User: A tyrosine on a helix near the N-terminus of my target, regulatory protein RecX from Anaerococcus, lies against the CDR3 loop of a nanobody.

The target is: MIIENIEYSDKYNLIRLTISKERFYVDYDLYYENGFELEKEIDFPIYKKILANDEFNRAKNFALNKISFSQKSTYEIRQKLKDQKFSADVIEKIISYLDSYGFLDDEAYVKAYIRDKDEISSWSRGKIKYMLRQKHIDENLIEDNLCLISDEREAEKAGFFADKKVKNDYSYENRAKVFRHLAGKGFDIDIINQVLNERFS

The starting nanobody is: EVQLVESGGGLVQPGRSLTLSCAASGFTVSGQLVGWYRQAPGKQRELVAAIRRRGIRYADSVKGRFTISRDNAKNSIYLQMNSLRPEDTALYYCAALLLGDYATLYWGQGTQVTVSS

Computed backbone of the complex, before any changes:
């Protein structure tokens, strides 16, 4: 296998190699360490290094495009890279790269998610917990941050939904209906009872 | 040519304020991931604050004291640092992630901030 063309891209800090009419993007370290030049014959061990570095650079580009829009969890990035069919080895190298530059911070992700879902979406602690578990967030991060939502705030949210559901029917039968509604939204039984006792007294 | 040039660093007493500026050229800061990093002697470079299309992020150690902003008309990024502490002493770098054929992270040369009595 022979290097047929070399194109430098100082703008992107990458070098494009053409080998057997295919294009590969390698970093400067790999380029200079192996003394790549036009017409150089590439043995199979070095070709494998070129393939791995090209895959890493393509995966890095994909991941950086994703995190530039908004904060992503480690799990989200890993899944997006898997969906693009990158190798497991390359995926873990990308995760390490992103972490080293502070592009991944699962605690910051959890804090922002909880704030948004509590303040904007009025989700119960129970619903927020369930959804964060589906994102494979570390359980200690979830518990440490959910406990900061007070029982008063939970009762406020549950009361909002109860008031919409009551529709001026204060019968015992309707109390049970509102109870099931709030339970379906993931509110704790103690919170539901507090909210209903205040309204159906 | 993409350039990021920091300014506004200096020596300042604890509890005082300082504003860092980063002038960008060769690209527009609008719509790009931009941010500030810092590196204290013997430590790894850490993120201080970043602006994405959706949201601004601060390191926990600076939240409530530091404010990042962007001025699209001047093509510049700012870091307002209030209530400075000795542990804020570091070399502060402006950074930008440019999206193109390949996404590339660019750095400035850094501006020194020293907080001491």
């Amino acid at each position: 296998m022979i290097i047929e063309n070399i194109e430098y891209s100082d703008k992107y800090n990458l070098i494009r190699l053409t080998i057997s009419k295919e294009r590969f993007y390698v970093d400067y370290d790999l380029y200079y360490e192996n003394g790549f030049e036009l017409e150089k014959e590439i043995d199979f061990p070095i070709y494998k290094k070129i393939l791995a570095n090209d895959e890493f650079n393509r995966a890095k580009n994909f991941a950086l495009n994703k995190i530039s829009f908004s904060q992503k969890s480690t799990y989200e990035i890993r899944q997006k890279l898997k969906d693009q069919k990158f190798s497991a080895d390359v995926i873990e190298k990308i995760i390490s790269y992103l972490d080293s530059y502070g592009f991944l911070d699962d605690e910051a992700y959890v804090k922002a998610y909880i704030r948004d879902k509590d303040e904007i979406s009025s989700w119960s602690r129970g619903k927020i917990k369930y959804m964060l578990r589906q994102k494979h967030i570390d359980e200690n991060l979830i518990e440490d941050n959910l406990c900061l939502i007070s029982d008063e705030r939970e009762a406020e949210k549950a009361g909002f939904f109860a008031d919409k559901k009551v529709k001026n029917d204060y019968s015992y039968e309707n109390r049970a209906k509102v109870f099931r509604h709030l339970a379906g939204k993931g509110f704790d039984i103690d919170i539901i009872n507090q909210v209903l006792n205040e309204r159906f007294s | 040519e993409v350039q990021l040039v920091e300014s506004g660093g200096g020596l300042v007493q604890p509890g005082r304020s300082l504003t860092l500026s980063c002038a960008a050229s060769g690209f527009t800061v609008s719509g790009q991931l931009v941010g500030w990093y810092r590196q204290a002697p013997g430590k790894q470079r850490e993120l201080v604050a970043a602006i994405r299309r959706r949201g601004i992020r601060y390191a926990d150690s600076v939240k409530g004291r530091f404010t990042i902003s962007r001025d699209n008309a001047k093509n510049s990024i700012y870091l307002q640092m209030n209530s400075l502490r000795p542990e804020d002493t570091a070399l502060y770098y402006c950074a930008a992630l440019l999206l193109g054929d390949y996404a590339t992270l660019y750095w400035g040369q850094g501006t020194q901030v020293t907080v001491s009595s």

How do they meet?

Reply: That tyrosine is Y12, numbering each chain sequentially rather than by an antibody scheme. The binder's CDR3 covers it and the target helix bearing N61 and L64, while CDR2 lies near target F69. None of these binders has been made or assayed, so all structures and binding effects are predictions. Each design is compared with the parent, the best design so far.

User: Binder Y102, in CDR3, rests against target Y12, L14, Y25, N57, R58 and N61. Does binding rise after Y102P?

Reply: No, predicted binding falls sharply, and the nanobody cannot be placed reliably. Proline removes the aromatic ring and constrains the backbone, either of which could unseat the loop.

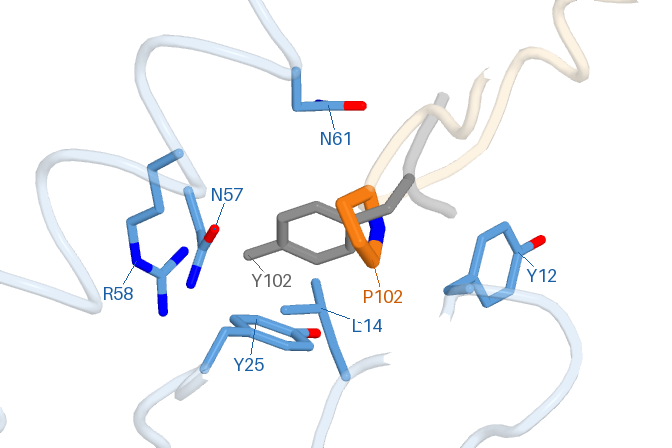
Y102P beside target Y12, L14, Y25 and N61, with the old side chain gray, the new one orange and target residues blue. The close-ups each come from a single predicted structure, whose polar contacts are dashed; a bond that most other predictions lack is treated as absent in the text.

User: Does Y102F, at the same patch, make a better binder than the parent?

Reply: Yes, it is predicted to be better, and it becomes the parent. Phenylalanine keeps all those contacts except target R58. The ring probably supplies the useful packing, while tyrosine's hydroxyl may be costly to take out of water.

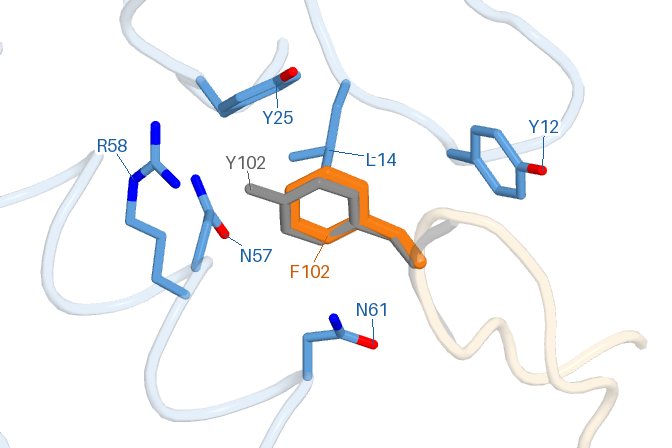
Y102F among target Y12, L14, Y25, N57, R58 and N61.

User: In CDR2, R57 forms a salt bridge with target D105 and a hydrogen bond to the backbone of target G102. In CDR3, D101 and T104 touch target Y12. Is R57P/D101E/T104V worth synthesizing for tighter binding?

Reply: Likely so: predicted binding improves, and all three edits carry forward. Binder P57 has no lasting contact, V104 stays against target Y12, and E101 adds hydrogen bonds to target Y25 and, through its backbone, N61. Glutamate's longer reach may help, but contacts also change elsewhere and no single edit can take the credit.

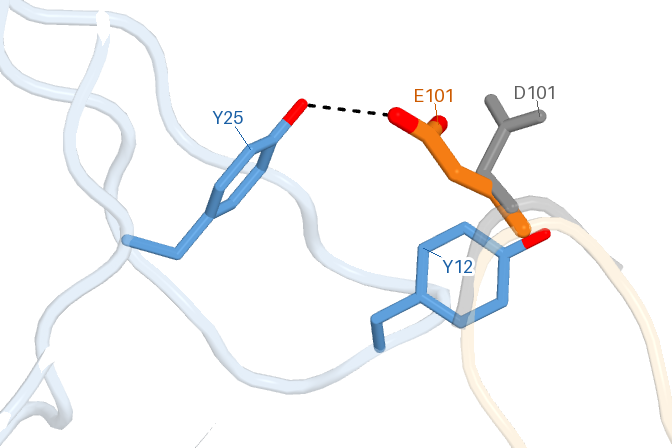
D101E with target Y12 and Y25.

User: R52 in CDR2 hydrogen-bonds to the target's I67 backbone and leans on S70 and Q71. How does R52N stack up against the parent?

Reply: It comes out ahead in the predictions and is the new parent. N52 touches target F69 and bonds to its backbone, while binder Y58 takes over the contacts with target I67 and Q71. The shorter side chain may leave Y58 room to settle.

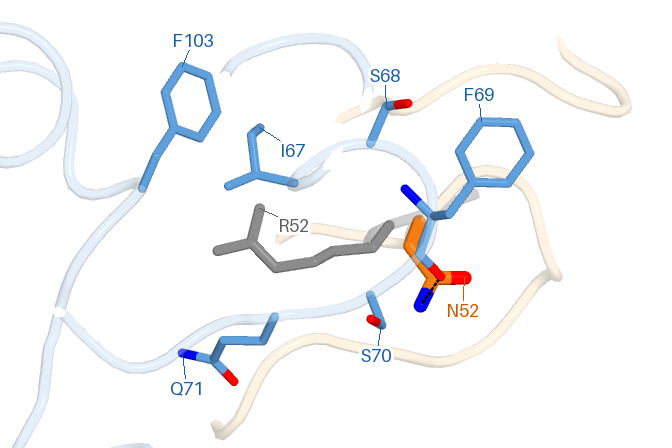
R52N beside the target stretch from I67 to Q71.

User: L99 in CDR3 touches target N65 and F69. Does L99I raise binding?

Reply: No, computed binding stays flat, so the parent stands. Isoleucine retains only target N65, suggesting that this position's contact with F69 adds little.

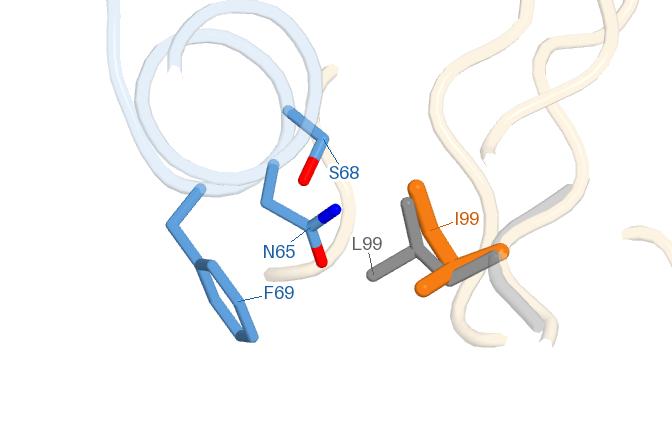
L99I with target N65, S68 and F69.

User: R54 in CDR2 only grazes target F69. Is the R54N design a better binder?

Reply: No, it is predicted to be on par and is not kept. Asparagine hydrogen-bonds to the backbone of target F69, which may merely replace a bond to water.

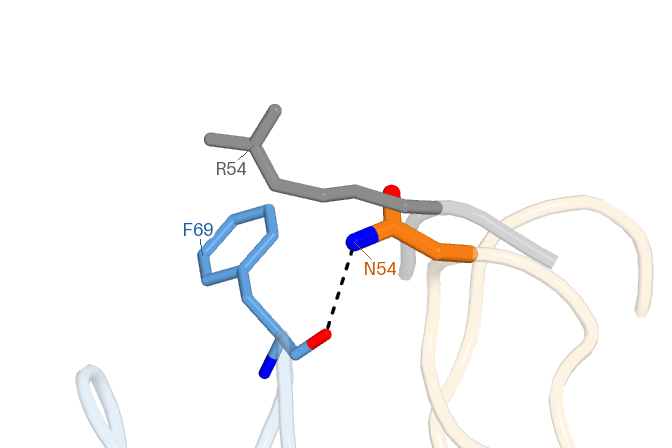
R54N next to target F69.

User: L33 in CDR1 sits against target S68 and F103. Is L33H worth making?

Reply: No, it is expected to bind far worse. Histidine keeps target S68 but loses F103, and binder Y37 and N52 lose their hydrogen bonds to the target backbone. A polar ring seems a poor substitute for leucine beside a hydrophobic phenylalanine.

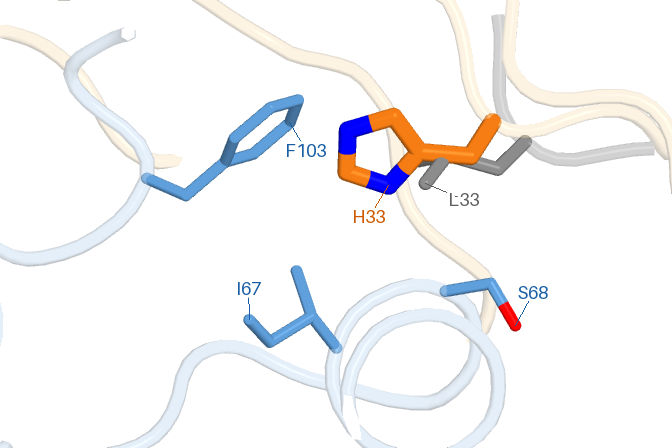
L33H with target I67, S68 and F103.

User: Binder Q32, in CDR1, and P57 have no stable contacts, while N52 bonds to target F69. How does Q32N/N52R/P57N compare with the parent?

Reply: Roughly level in predicted binding, so the parent stays. Binder N32 remains free, R52 returns to target I67, S70 and Q71, and binder N57 hydrogen-bonds to target Q71. That bond might offset undoing R52N, though these edits cannot be separated.

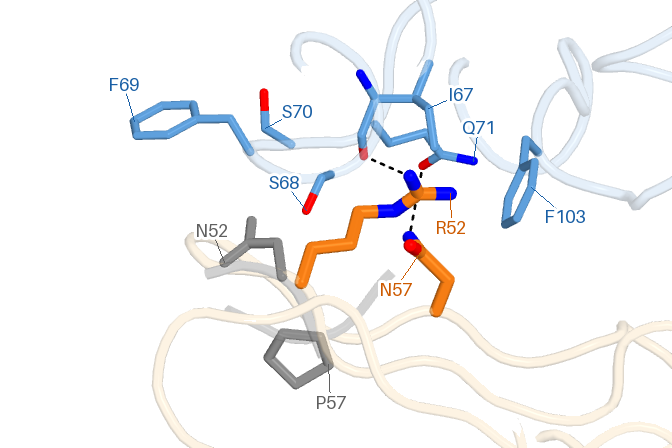
N52R and P57N near target I67, F69, S70 and Q71.

User: Binder R54 brushes target F69, F102 fills the patch around target Y12 and Y25, and V104 also touches Y12. Does binding rise with R54K/F102M/V104L?

Reply: No, it drops steeply in the prediction. K54 holds no steady contact, M102 keeps most of its patch but leaves target Y12, and L104 moves to target K11. Lost packing around Y12 is a plausible cause, although no edit is isolated.

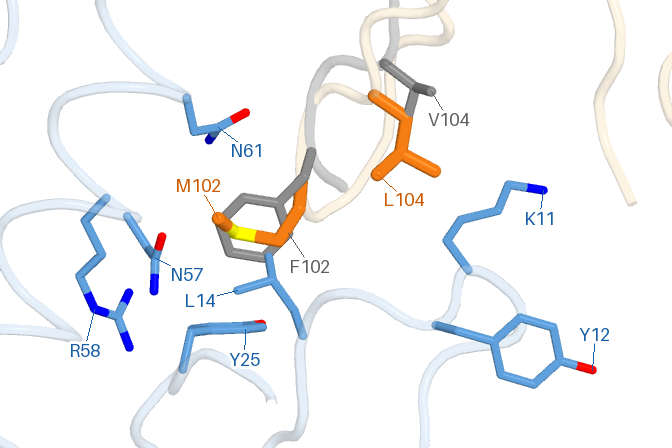
F102M and V104L with target K11, Y12, L14 and Y25.

User: Is L99S, replacing the leucine against target N65 and F69, better than the parent?

Reply: No, they are modelled as on par, and leucine stays. Serine makes no persistent contact, while binder E101 gains a salt bridge to target R16. Either the leucine contributes little or that bridge compensates.

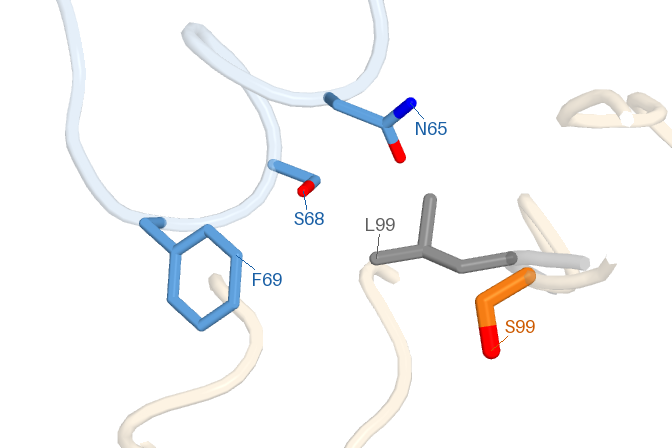
L99S with target N65, S68 and F69.

User: The ring of binder F102 meets target Y12, L14, Y25, N57 and N61. Would F102P be worth synthesizing?

Reply: No, predicted binding is far worse, with no dependable bound arrangement. As with Y102P, the likely costs are the missing ring and a restricted backbone.

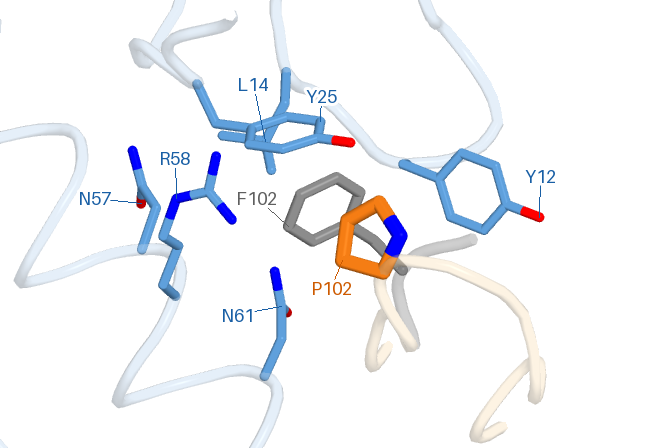
F102P among target Y12, L14, Y25 and N61.

User: Y106 in CDR3 makes only glancing contact with target K11. Where does Y106H stand against the parent?

Reply: About level, by prediction, and it is not adopted. Histidine has no steady partner on the target, so the tyrosine's light touch appears dispensable.

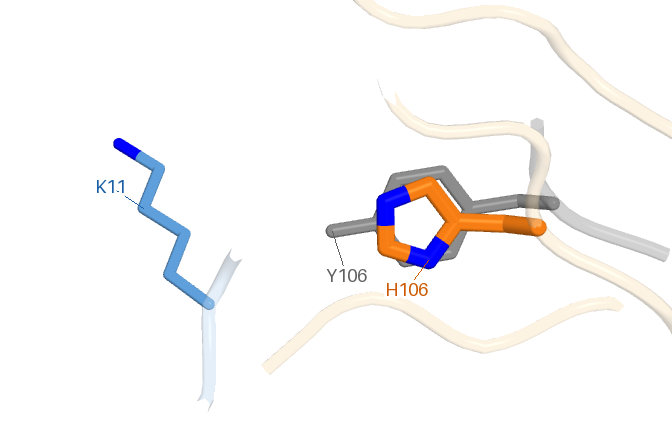
Y106H near target K11.

User: Does binding rise if that tyrosine beside target K11 becomes proline, Y106P?

Reply: No, computed binding falls a long way, and no trustworthy pose emerges. Since histidine is tolerated, the trouble probably lies in the backbone: proline lacks an amide hydrogen and may distort the base of CDR3.

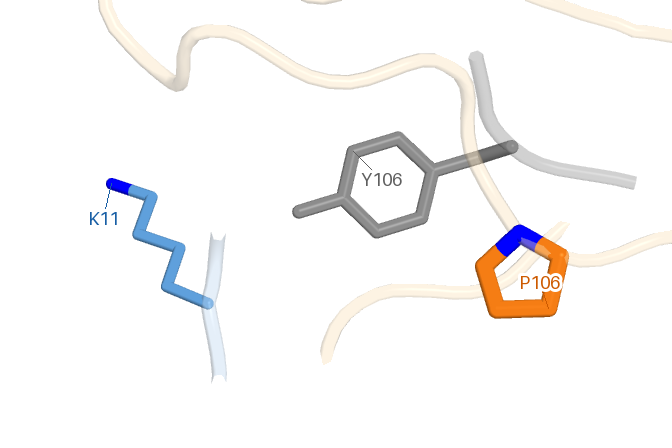
Y106P near target K11, with the variant laid onto the parent's pose.

User: Does F102I, replacing the ring among target Y12, L14 and Y25, give a better binder?

Reply: No, a much poorer one is predicted, and its placement is uncertain. Hydrophobicity alone seems insufficient, as isoleucine branches close to the backbone and cannot offer the target's tyrosines a flat face.

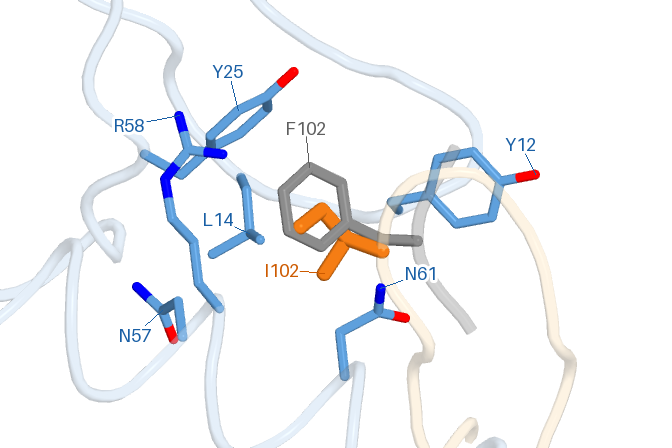
F102I among target Y12, L14, Y25 and N61.

User: A103 in CDR3 touches target L64, and its backbone hydrogen-bonds to target N61. Is A103N worth making for tighter binding?

Reply: No, it is expected to bind much worse. Asparagine keeps the backbone bond and adds another to target N61, but the L64 contact goes, and binder L99 leaves target N65. A larger, polar side chain probably fits badly this close to the helix, despite the extra bond.

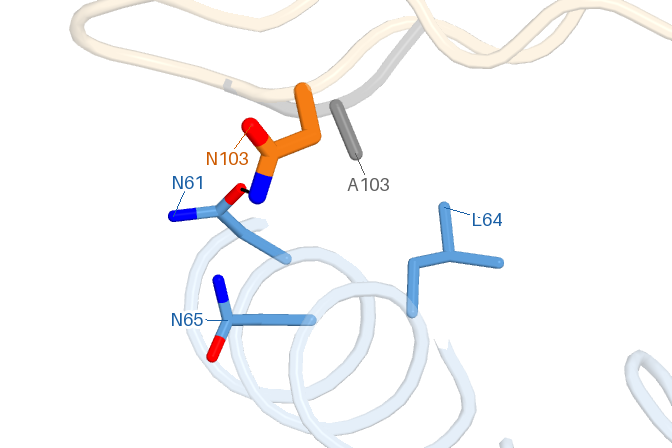
A103N with target N61, L64 and N65.

User: How does L33D, changing the leucine against target S68 and F103, stack up?

Reply: Far behind the parent in predicted binding. The nanobody shifts, bringing its D33, Y37 and A50 onto target F69 and losing framework contacts with target Y101 and G102. The cost of burying a charge beside target F103 may drive that move.

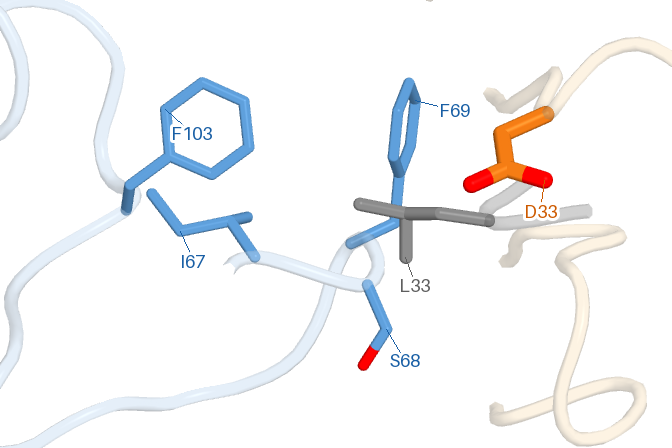
L33D with target I67, S68, F69 and F103.

User: Does binding go up with L99Y, at the position touching target N65 and F69?

Reply: No, it is predicted to fall. Tyrosine lies against target N65 and S68, hydrogen-bonding to S68 and the L64 backbone. These contacts do not explain the loss, though with isoleucine and serine tolerated, the ring may be too bulky.

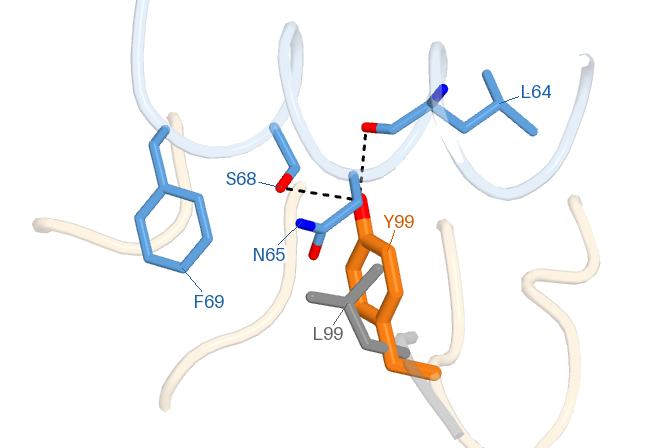
L99Y with target L64, N65, S68 and F69.

User: Binder L33 meets target S68 and F103, R54 skims target F69, and V104 rests on target Y12. Is L33I/R54N/V104A better than the parent?

Reply: No, it is modelled as a poorer binder. The pose shifts: I33 meets target I67 and F103, N54 reaches target Q71, K72 and Y109, and A104 scarcely reaches target Y12. R54N alone is neutral, which casts suspicion on the other edits or on the combination.

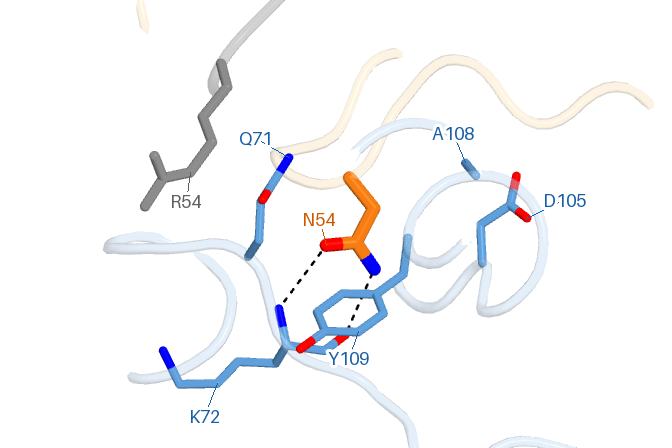
R54N near target Q71, K72 and Y109, with the parent laid onto the new pose.

User: Which design is best overall?

Reply: The one carrying R52N/R57P/D101E/Y102F/T104V. It is predicted to bind far better than the start, with moderate confidence in the modelled interface.

Its sequence is: EVQLVESGGGLVQPGRSLTLSCAASGFTVSGQLVGWYRQAPGKQRELVAAINRRGIPYADSVKGRFTISRDNAKNSIYLQMNSLRPEDTALYYCAALLLGEFAVLYWGQGTQVTVSS

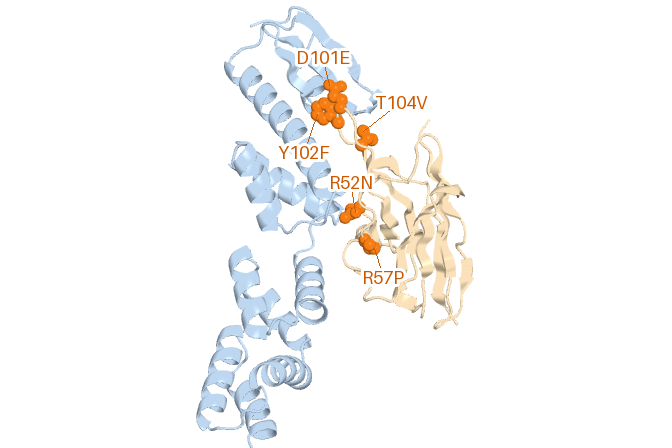
The whole final complex, target pale blue and binder pale orange, with side chains that differ from the start as orange spheres.

User: What does this target want from a binder?

Reply: In CDR3, the predictions favor an aromatic ring at binder position 102, preferably phenylalanine, against target Y12, L14 and Y25. Next to it they favor a small alanine at 103, against target L64. Binder E101 and V104 flank this pair and touch target Y12, but their predicted benefit is seen only together with P57.

Across the rest of the interface, they favor leucine at binder position 33, against target F103, and asparagine at 52, bonding to the backbone of target F69. Binder Y37, L105 and W107 gather around target Y101, though no edit probes them.

Binder positions 54, 99 and 106 tolerate some change without predicted gain. The predictions argue against proline at 102 or 106, a non-aromatic side chain at 102, histidine or aspartate at 33, asparagine at 103 and tyrosine at 99. In these models, an added hydrogen bond is no guarantee of tighter binding when the side chain fits poorly.